The target is a probable molybdenum cofactor guanylyltransferase from Bacillus.

Target sequence: MKEIHVILSGGLSRRFGEPKAFARWKGKPLYQWCKQALGDDVLILSRPGLTERFIELGEKAVLEDIEPYRGKGPLAGMYTAMERAEGECYIFSACDTPLVRQETISALKRQLTPADDAVVPVADGRAQPLVAVYHRRVKSVLHEQLQQNELKISSFLDRIRVKYIEADAVGAEPWEFINVNKKSDLEEIEPFFPG

Starting minibinder sequence: QPPAGTYLKEGGRERYFAKDNSGPITLEFDTRNDSPEFRRAYRRFQRLYRAFLRAYRQGRLTPRLRRRFFRAVDRLRQ

Modelled complex:
């Protein structure tokens, strides 16, 4: 099965004074922590104007949202990945979840069966659809929602066959899914630094 | 069978997988009901499902927690 690993770089946060993907923690940009779970062969969905920064950091595969849906949130990034990179399943991680482990990603991939459209972990009662595995057949649903300007990821999930799995059932810790949106969140993740 | 802690959603049907000392448990619900009573019962079921899973994994599943969990299941089916 051909797997496409994708980082959704997210938006600019003024609280960091720079785009969140490039905010540094322990000497590395946040998005590079997400690469440790997904590996070096990764597709990056970048905001307009930031592609050059990823290239300067050595990234080989950087895309921006397809023009009709530019700036239409994570659904646009997901659709762009499926439109521009041919694969059978797509593994996403958002740059604001820097602690997700490679073992967790591997376990989620193993849960996808031919009958599943997606595997989505649930941590502390919250679904994590941007750290999840999707079969390529969901591309048409993403496209239809973008055409209808329905941008909620929850609406997208309601239209496909999702296998939800509690994080601890795949050996994942709740702290792996801590979102980093501001500088104080970096303090929250400090105890979980792997080095 | 999918691991305990898995649940599948498709077309207003949900199927939950769990385990106790007697073995695997599979539960299926029609969740298309949008009433406030149903939504409250559904949220309570989900909390008890997580507690049930955690207690079983830790070897701490009690008859009381098991009974509360299945009562929440029965409420969703009404």
């Amino acid at each position: 099965m051909k797997e496409i690993h994708v980082i959704l770089s997210g938006g600019l946060s003024r609280r960091f004074g720079e785009p969140k993907a490039f905010a540094r923690w322990k000497g590395k940009p946040l998005y590079q922590w997400c690469k440790q779970a997904l590996g070096d062969d990764v597709l990056i969905l970048s905001r307009p104007g930031l592609t050059e920064r990823f290239i300067e950091l050595g990234e080989k595969a950087v895309l921006e949202d397809i023009e009709p849906y530019r700036g239409k949130g994570p659904l646009a990034g997901m659709y762009t990945a499926m439109e521009r990179a041919e694969g059978e399943c797509y593994i996403f991680s958002a740059c604001d979840t820097p602690l997700v482990r490679q073992e967790t990603i591997s376990a989620l991939k193993r849960q996808l069966t031919p009958a599943d459209d997606a595997v989505v972990p649930v941590a502390d009662g919250r679904a994590q659809p941007l750290v999840a595995v999707y079969h390529r057949r969901v591309k048409s649903v993403l496209h239809e929602q973008l055409q209808q300007n329905e941008l909620k990821i929850s609406s997208f999930l309601d239209r496909i066959r999702v296998k939800y799995i509690e994080a601890d059932a795949v050996g994942a810790e709740p702290w792996e899914f801590i979102n980093v949106n501001k500088k104080s969140d970096l303090e929250e993740i400090e105890p979980f630094f792997p080095g | 069978q999918p691991p305990a802690g898995t649940y599948l959603k498709e077309g207003g049907r949900e199927r939950y997988f769990a385990k106790d000392n007697s073995g695997p448990i599979t539960l299926e619900f029609d969740t298309r009901n949008d009433s406030p009573e149903f939504r409250r019962a559904y949220r309570r079921f989900q909390r008890l499902y997580r507690a049930f899973l955690r207690a079983y994994r830790q070897g701490r599943l009690t008859p009381r927690l098991r009974r509360r969990f299945f009562r929440a299941v029965d409420r969703l089916r009404q």

All structures and outcomes here come from computational predictions of the binding interface, not from measurements.

## Candidate 1: Pro3→Ile/Lys9→Ser

Predicted affinity after Pro3→Ile/Lys9→Ser is sharply reduced. In the starting binder, loop residue Pro3 rests against the target's Gln111. Lys9, on the first strand, makes a backbone hydrogen bond to target Val162 and lies against target Tyr164. The mutant has no reliable bound pose. Serine may be too short to cover the tyrosine, but either mutation could be responsible. The starting design remains the current lead.

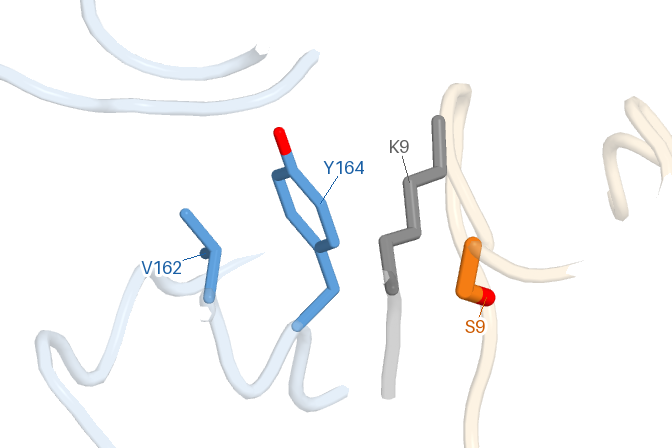
Lys9→Ser beside target Val162 and Tyr164, with the old side chain in gray, the new one in orange and target residues in blue. Only one of the repeated predictions is pictured each time, with dashes for its possible hydrogen bonds; the text goes by what most predictions agree on, which may be fewer bonds.

## Candidate 2: Gly5→Arg

With Gly5→Arg, the modelled association seems to deteriorate badly. Binder Gly5 pairs backbone to backbone with target Glu166, and the mutant cannot be placed with confidence. Arginine might look like a good partner for glutamate, but such a close approach probably leaves no room for it.

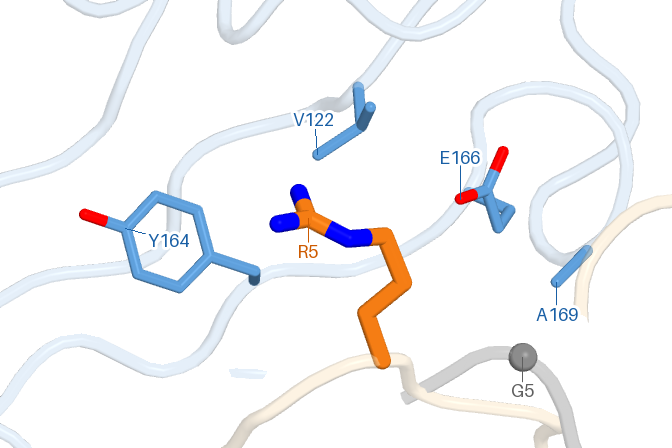
Gly5→Arg, laid onto the earlier pose, with target Val122, Tyr164, Glu166 and Ala169.

## Candidate 3: Ala51→Gln

The binder carrying Ala51→Gln is predicted to roughly match the current lead. Neither residue makes steady target contact from this spot on the first helix. Elsewhere, binder Lys9 loses its backbone bond to target Val162, and binder Glu10 stops packing against target Arg161, at no evident cost. The current lead stays.

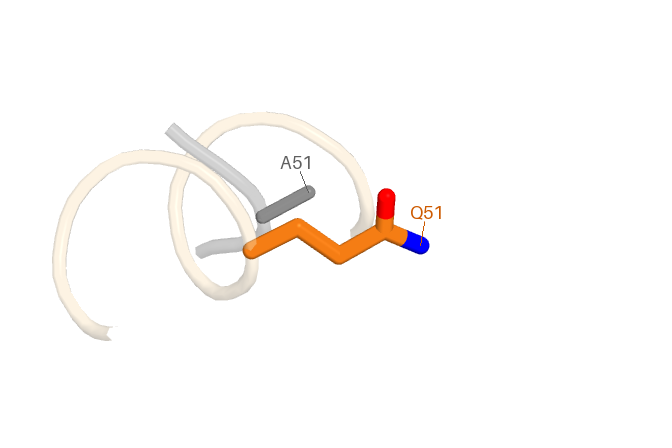
Ala51→Gln, with no target residue close enough to draw.

## Candidate 4: Tyr7→Val

Computed affinity after Tyr7→Val falls steeply. Binder Tyr7 sits on the first strand, contacting target Val122 and Tyr164 and bonding to the latter's backbone. With valine, no convincing complex emerges. Valine generally suits strands, so the likelier problem is the lost reach and surface of the tyrosine.

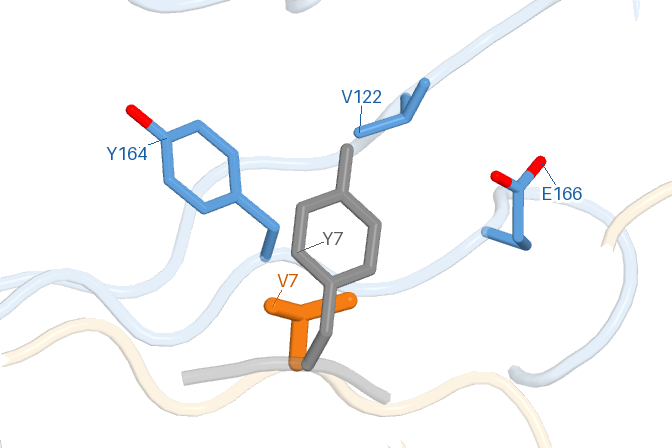
Tyr7→Val, overlaid on the earlier pose, with target Val122, Tyr164 and Glu166.

## Candidate 5: Glu10→Trp

With Glu10→Trp, the predicted association seems to hold. Glu10, on the binder's first strand, lies against target Arg161 and forms a salt bridge with it. Tryptophan keeps the contact but gives up the charge pairing. Aromatic rings often sit well against arginine, which may offset the loss. The mutation is not carried forward.

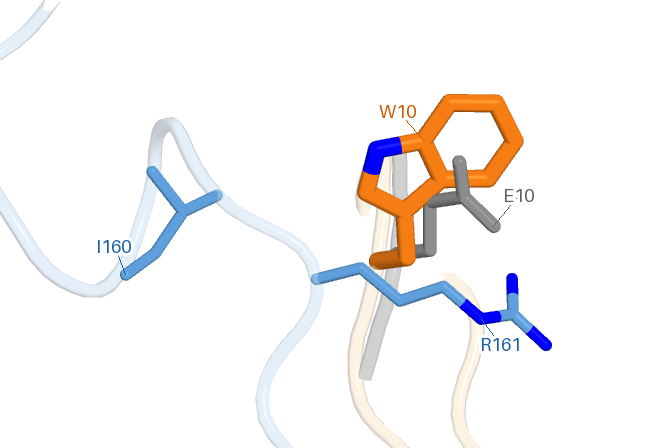
Glu10→Trp beside target Ile160 and Arg161.

## Candidate 6: Gly5→His

The Gly5→His binder is expected to bind far less well than the current lead. Glycine's backbone bond to target Glu166 gives way to an uncertain pose. Histidine is shorter than arginine and mostly neutral, so crowding explains the pair of results better than charge does.

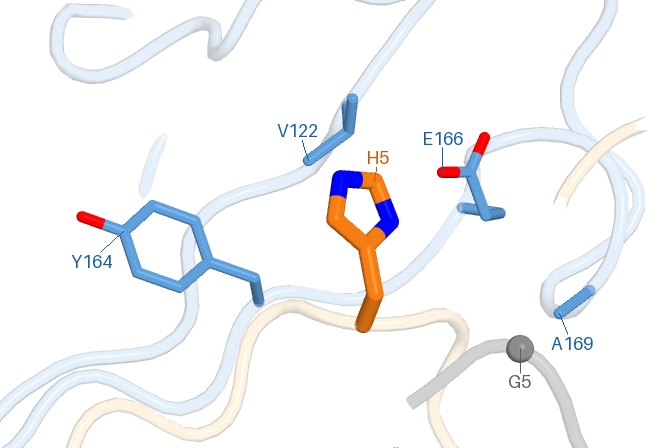
Gly5→His, placed on the earlier pose, with target Val122, Tyr164, Glu166 and Ala169.

## Candidate 7: Gln46→Met

Predicted affinity after Gln46→Met improves, and this becomes the current lead. Position 46, on the binder's first helix, has no steady target contact before or after. The changes appear elsewhere: binder Tyr7 leaves target Val122 to contact and hydrogen-bond with target Glu166, while binder Arg50 gains a salt bridge to that same glutamate. Methionine may alter the binder's internal packing so that both side chains reach the carboxylate, though that is an inference.

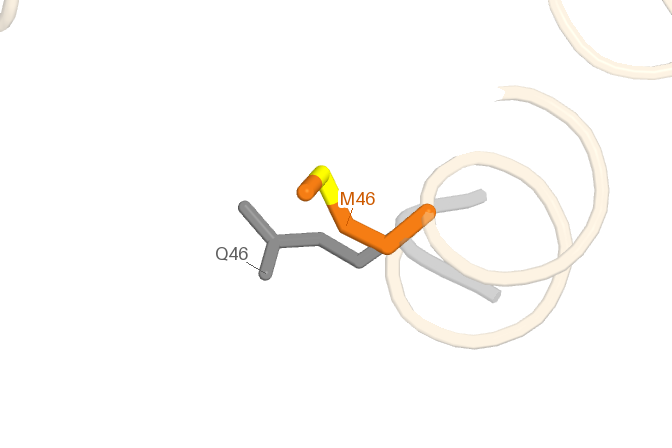
Gln46→Met, with no target residue near enough to show.

## Candidate 8: Phe17→Tyr/Ala51→Gln

With Phe17→Tyr/Ala51→Gln, the modelled association seems to improve, and both mutations join Met46 in the current lead. Neither binder position 17, on the second strand, nor position 51 touches the target steadily, so the contacts do not explain the gain. Ala51→Gln was neutral alone, which hints at Tyr17 or the combination, but that comparison lacked Met46.

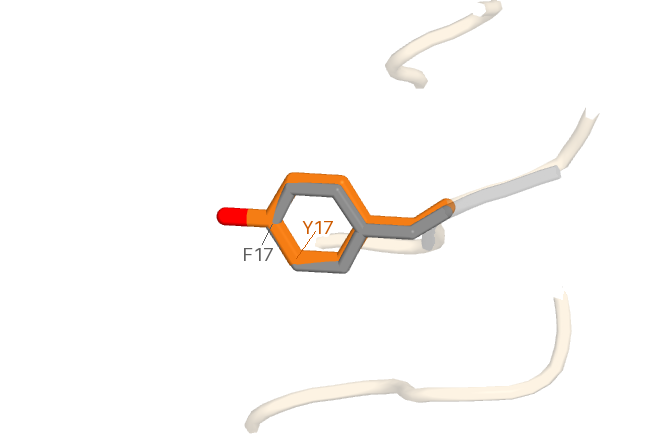
Phe17→Tyr, with no target residue within drawing range.

## Candidate 9: Thr6→Asp/Arg50→Gln

The binder carrying Thr6→Asp/Arg50→Gln falls far behind the current lead in predicted binding. Binder Thr6 lies against target Lys163, and binder Arg50 holds the salt bridge to target Glu166. The mutant finds no dependable pose. Glutamine cannot supply the positive charge, and aspartate, despite the nearby lysine, is a poorer strand former than threonine. Either or both could matter.

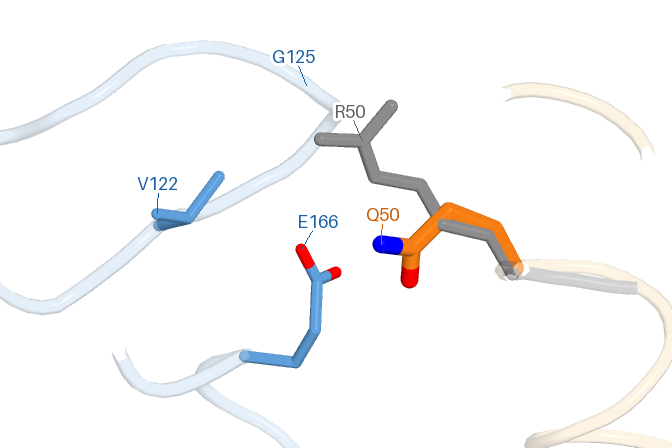
Arg50→Gln, laid onto the earlier pose, with target Val122, Gly125 and Glu166.

## Candidate 10: Gly5→Val

Expected affinity after Gly5→Val is greatly reduced. Once again, replacing the glycine that pairs with target Glu166 leaves the binder's placement uncertain. Charged, aromatic and now compact hydrophobic side chains all fare alike, suggesting that the site needs glycine's small size or backbone freedom.

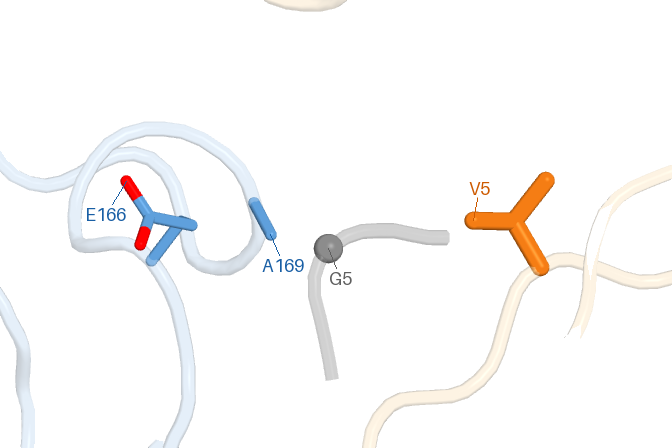
Gly5→Val, overlaid on the earlier pose, with target Glu166 and Ala169.

## Candidate 11: Lys9→Val/Arg50→His

With Lys9→Val/Arg50→His, the computed association seems to weaken drastically. No trustworthy pose remains in which to trace contacts. Valine may not reach across target Tyr164 as binder Lys9 does, and histidine is probably too short and too weakly charged to replace binder Arg50 at target Glu166. The two effects cannot be separated.

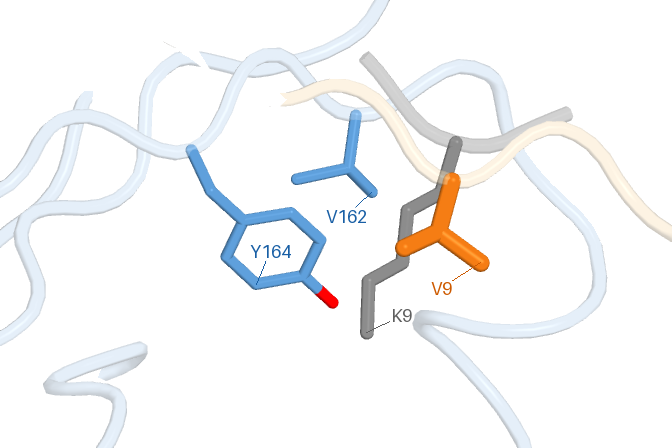
Lys9→Val, placed on the earlier pose, with target Val162 and Tyr164.

## Candidate 12: Glu10→Tyr

The Glu10→Tyr binder is predicted to bind about as well as the current lead. Tyrosine loses the salt bridge to target Arg161 but still lies against it, and also reaches target Ile160. As with tryptophan, aromatic packing appears to be an even trade for charge pairing. The current lead keeps Glu10.

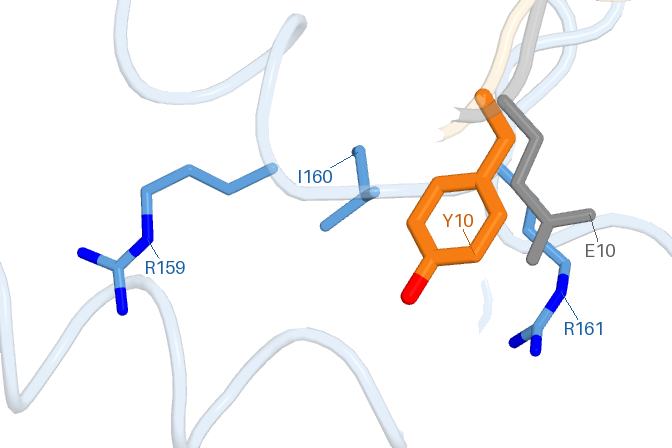
Glu10→Tyr beside target Arg159, Ile160 and Arg161.

## Candidate 13: Tyr7→Phe

Modelled affinity after Tyr7→Phe drops sharply. Phenylalanine keeps the backbone bond to target Tyr164 and contacts target Val122, Tyr164 and Glu166. However, the hydrogen bond to Glu166 disappears, as does binder Arg50's salt bridge to it. Since only a hydroxyl is removed, that group probably helps organize the polar contacts around the glutamate.

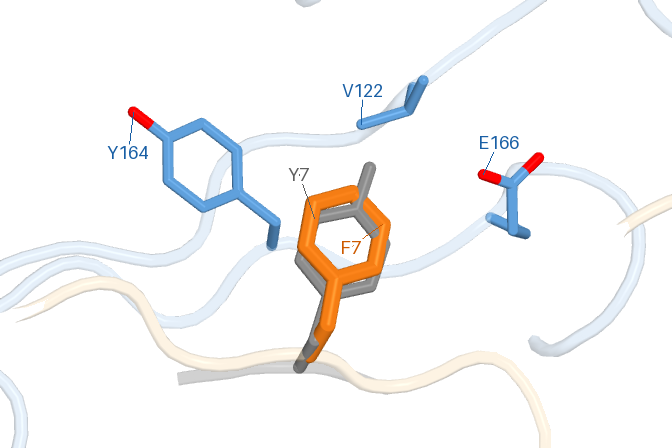
Tyr7→Phe with target Val122, Tyr164 and Glu166.

## Candidate 14: Lys9→Arg/Arg68→Lys

With Lys9→Arg/Arg68→Lys, the predicted association seems to deteriorate severely, although both swaps preserve charge. Binder Arg9 still rests on target Tyr164 but lacks the backbone bond to target Val162. Binder position 68, on the second helix, has no steady target contact either way. Suspicion falls on position 9, but it is not tested alone, and candidate 3 lost the same bond without a clear penalty.

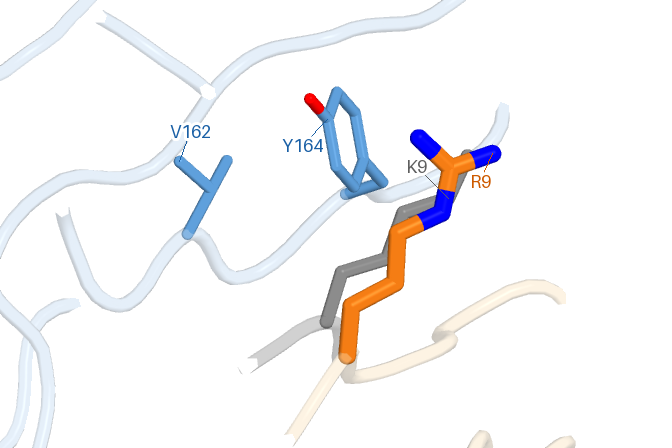
Lys9→Arg beside target Val162 and Tyr164.

## Candidate 15: Ala4→Trp

The binder carrying Ala4→Trp greatly underperforms the current lead in computed binding. Ala4, in the binder loop just before the first strand, only grazes target Ala169. Tryptophan offers more surface, yet yields no reliable complex. Its bulk might disturb the start of the strand, but so slight a contact explains little.

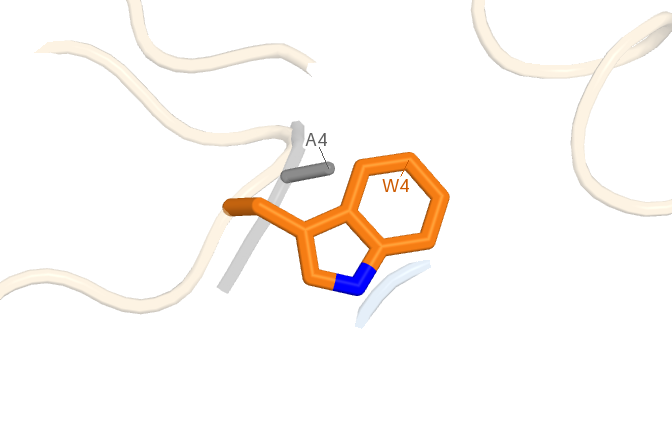
Ala4→Trp, laid onto the earlier pose, with no target residue close enough to draw.

## Candidate 16: Tyr7→Gly

Predicted affinity after Tyr7→Gly is much lower. Glycine removes the ring that meets target Tyr164 and the hydroxyl that can bond to target Glu166, and the binder no longer settles into a clear pose. Added flexibility may also loosen the strand.

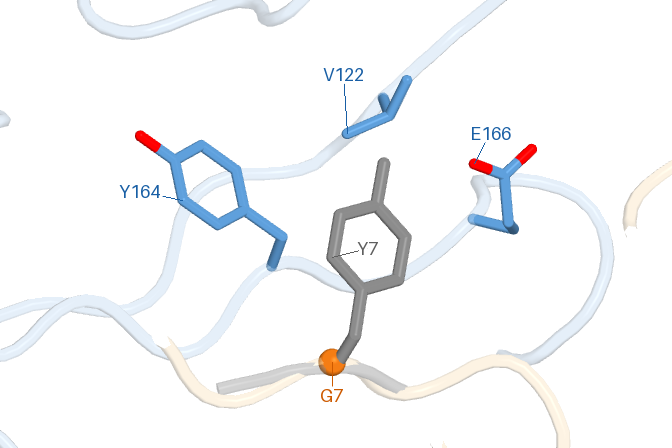
Tyr7→Gly, overlaid on the earlier pose, with target Val122, Tyr164 and Glu166.

## Candidate 17: Leu8→Ile

With Leu8→Ile, the modelled association seems to improve greatly, making this the current lead. Leu8, on the binder's first strand, contacts target Lys163, while isoleucine reaches both Lys163 and target Arg161. These charged residues have long hydrocarbon stems that a nonpolar side chain can lie against. Isoleucine's beta branching also favors strand geometry, so it may both extend the packing and steady the backbone pairing.

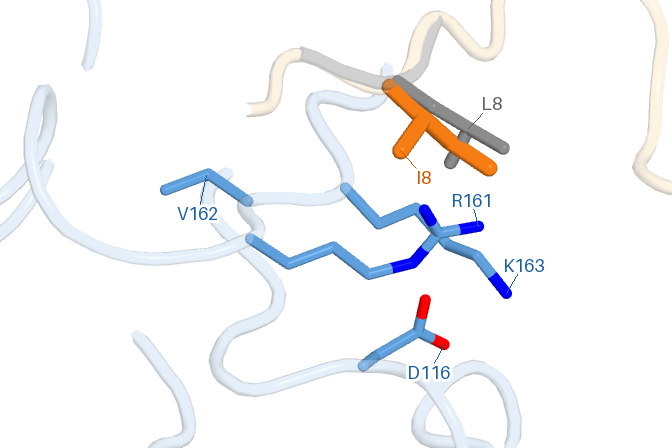
Leu8→Ile with target Asp116, Arg161, Val162 and Lys163.

## The overall best design

The best design is candidate 17, which carries Leu8→Ile/Phe17→Tyr/Gln46→Met/Ala51→Gln. It is predicted to bind far better than the start, with a confidently modelled interface.

Final sequence: QPPAGTYIKEGGRERYYAKDNSGPITLEFDTRNDSPEFRRAYRRFMRLYRQFLRAYRQGRLTPRLRRRFFRAVDRLRQ

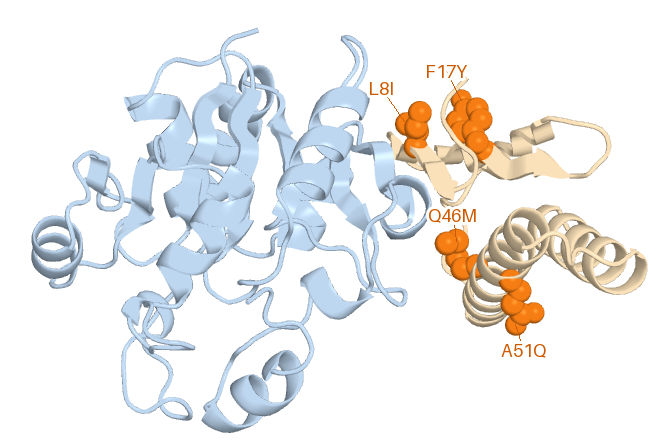
The whole final complex, with the target in pale blue, the binder in pale orange and side chains that differ from the start as orange spheres.

## What this target wants

The predictions favor a binder strand that pairs with the target's strand, with binder Gly5, Tyr7 and Lys9 bonding to the backbones of target Glu166, Tyr164 and Val162, respectively. Along the binder strand, they favor glycine at 5, tyrosine with its hydroxyl at 7 and isoleucine at 8. Position 10 is more forgiving, accepting glutamate, tryptophan or tyrosine against target Arg161.

From the binder's first helix, Arg50 and Arg57 form salt bridges to target Glu166 and Asp168. Binder Pro3, Thr6, Lys9 and Arg50 look worth keeping, though they are only changed in double mutants, and Arg57 is untested. Positions without steady target contact, such as binder Met46, can also improve predicted binding.

The predictions argue against bulk at binder position 4, a side chain at 5 and any change that strips target Glu166 of its polar partners, even one as small as Tyr7→Phe.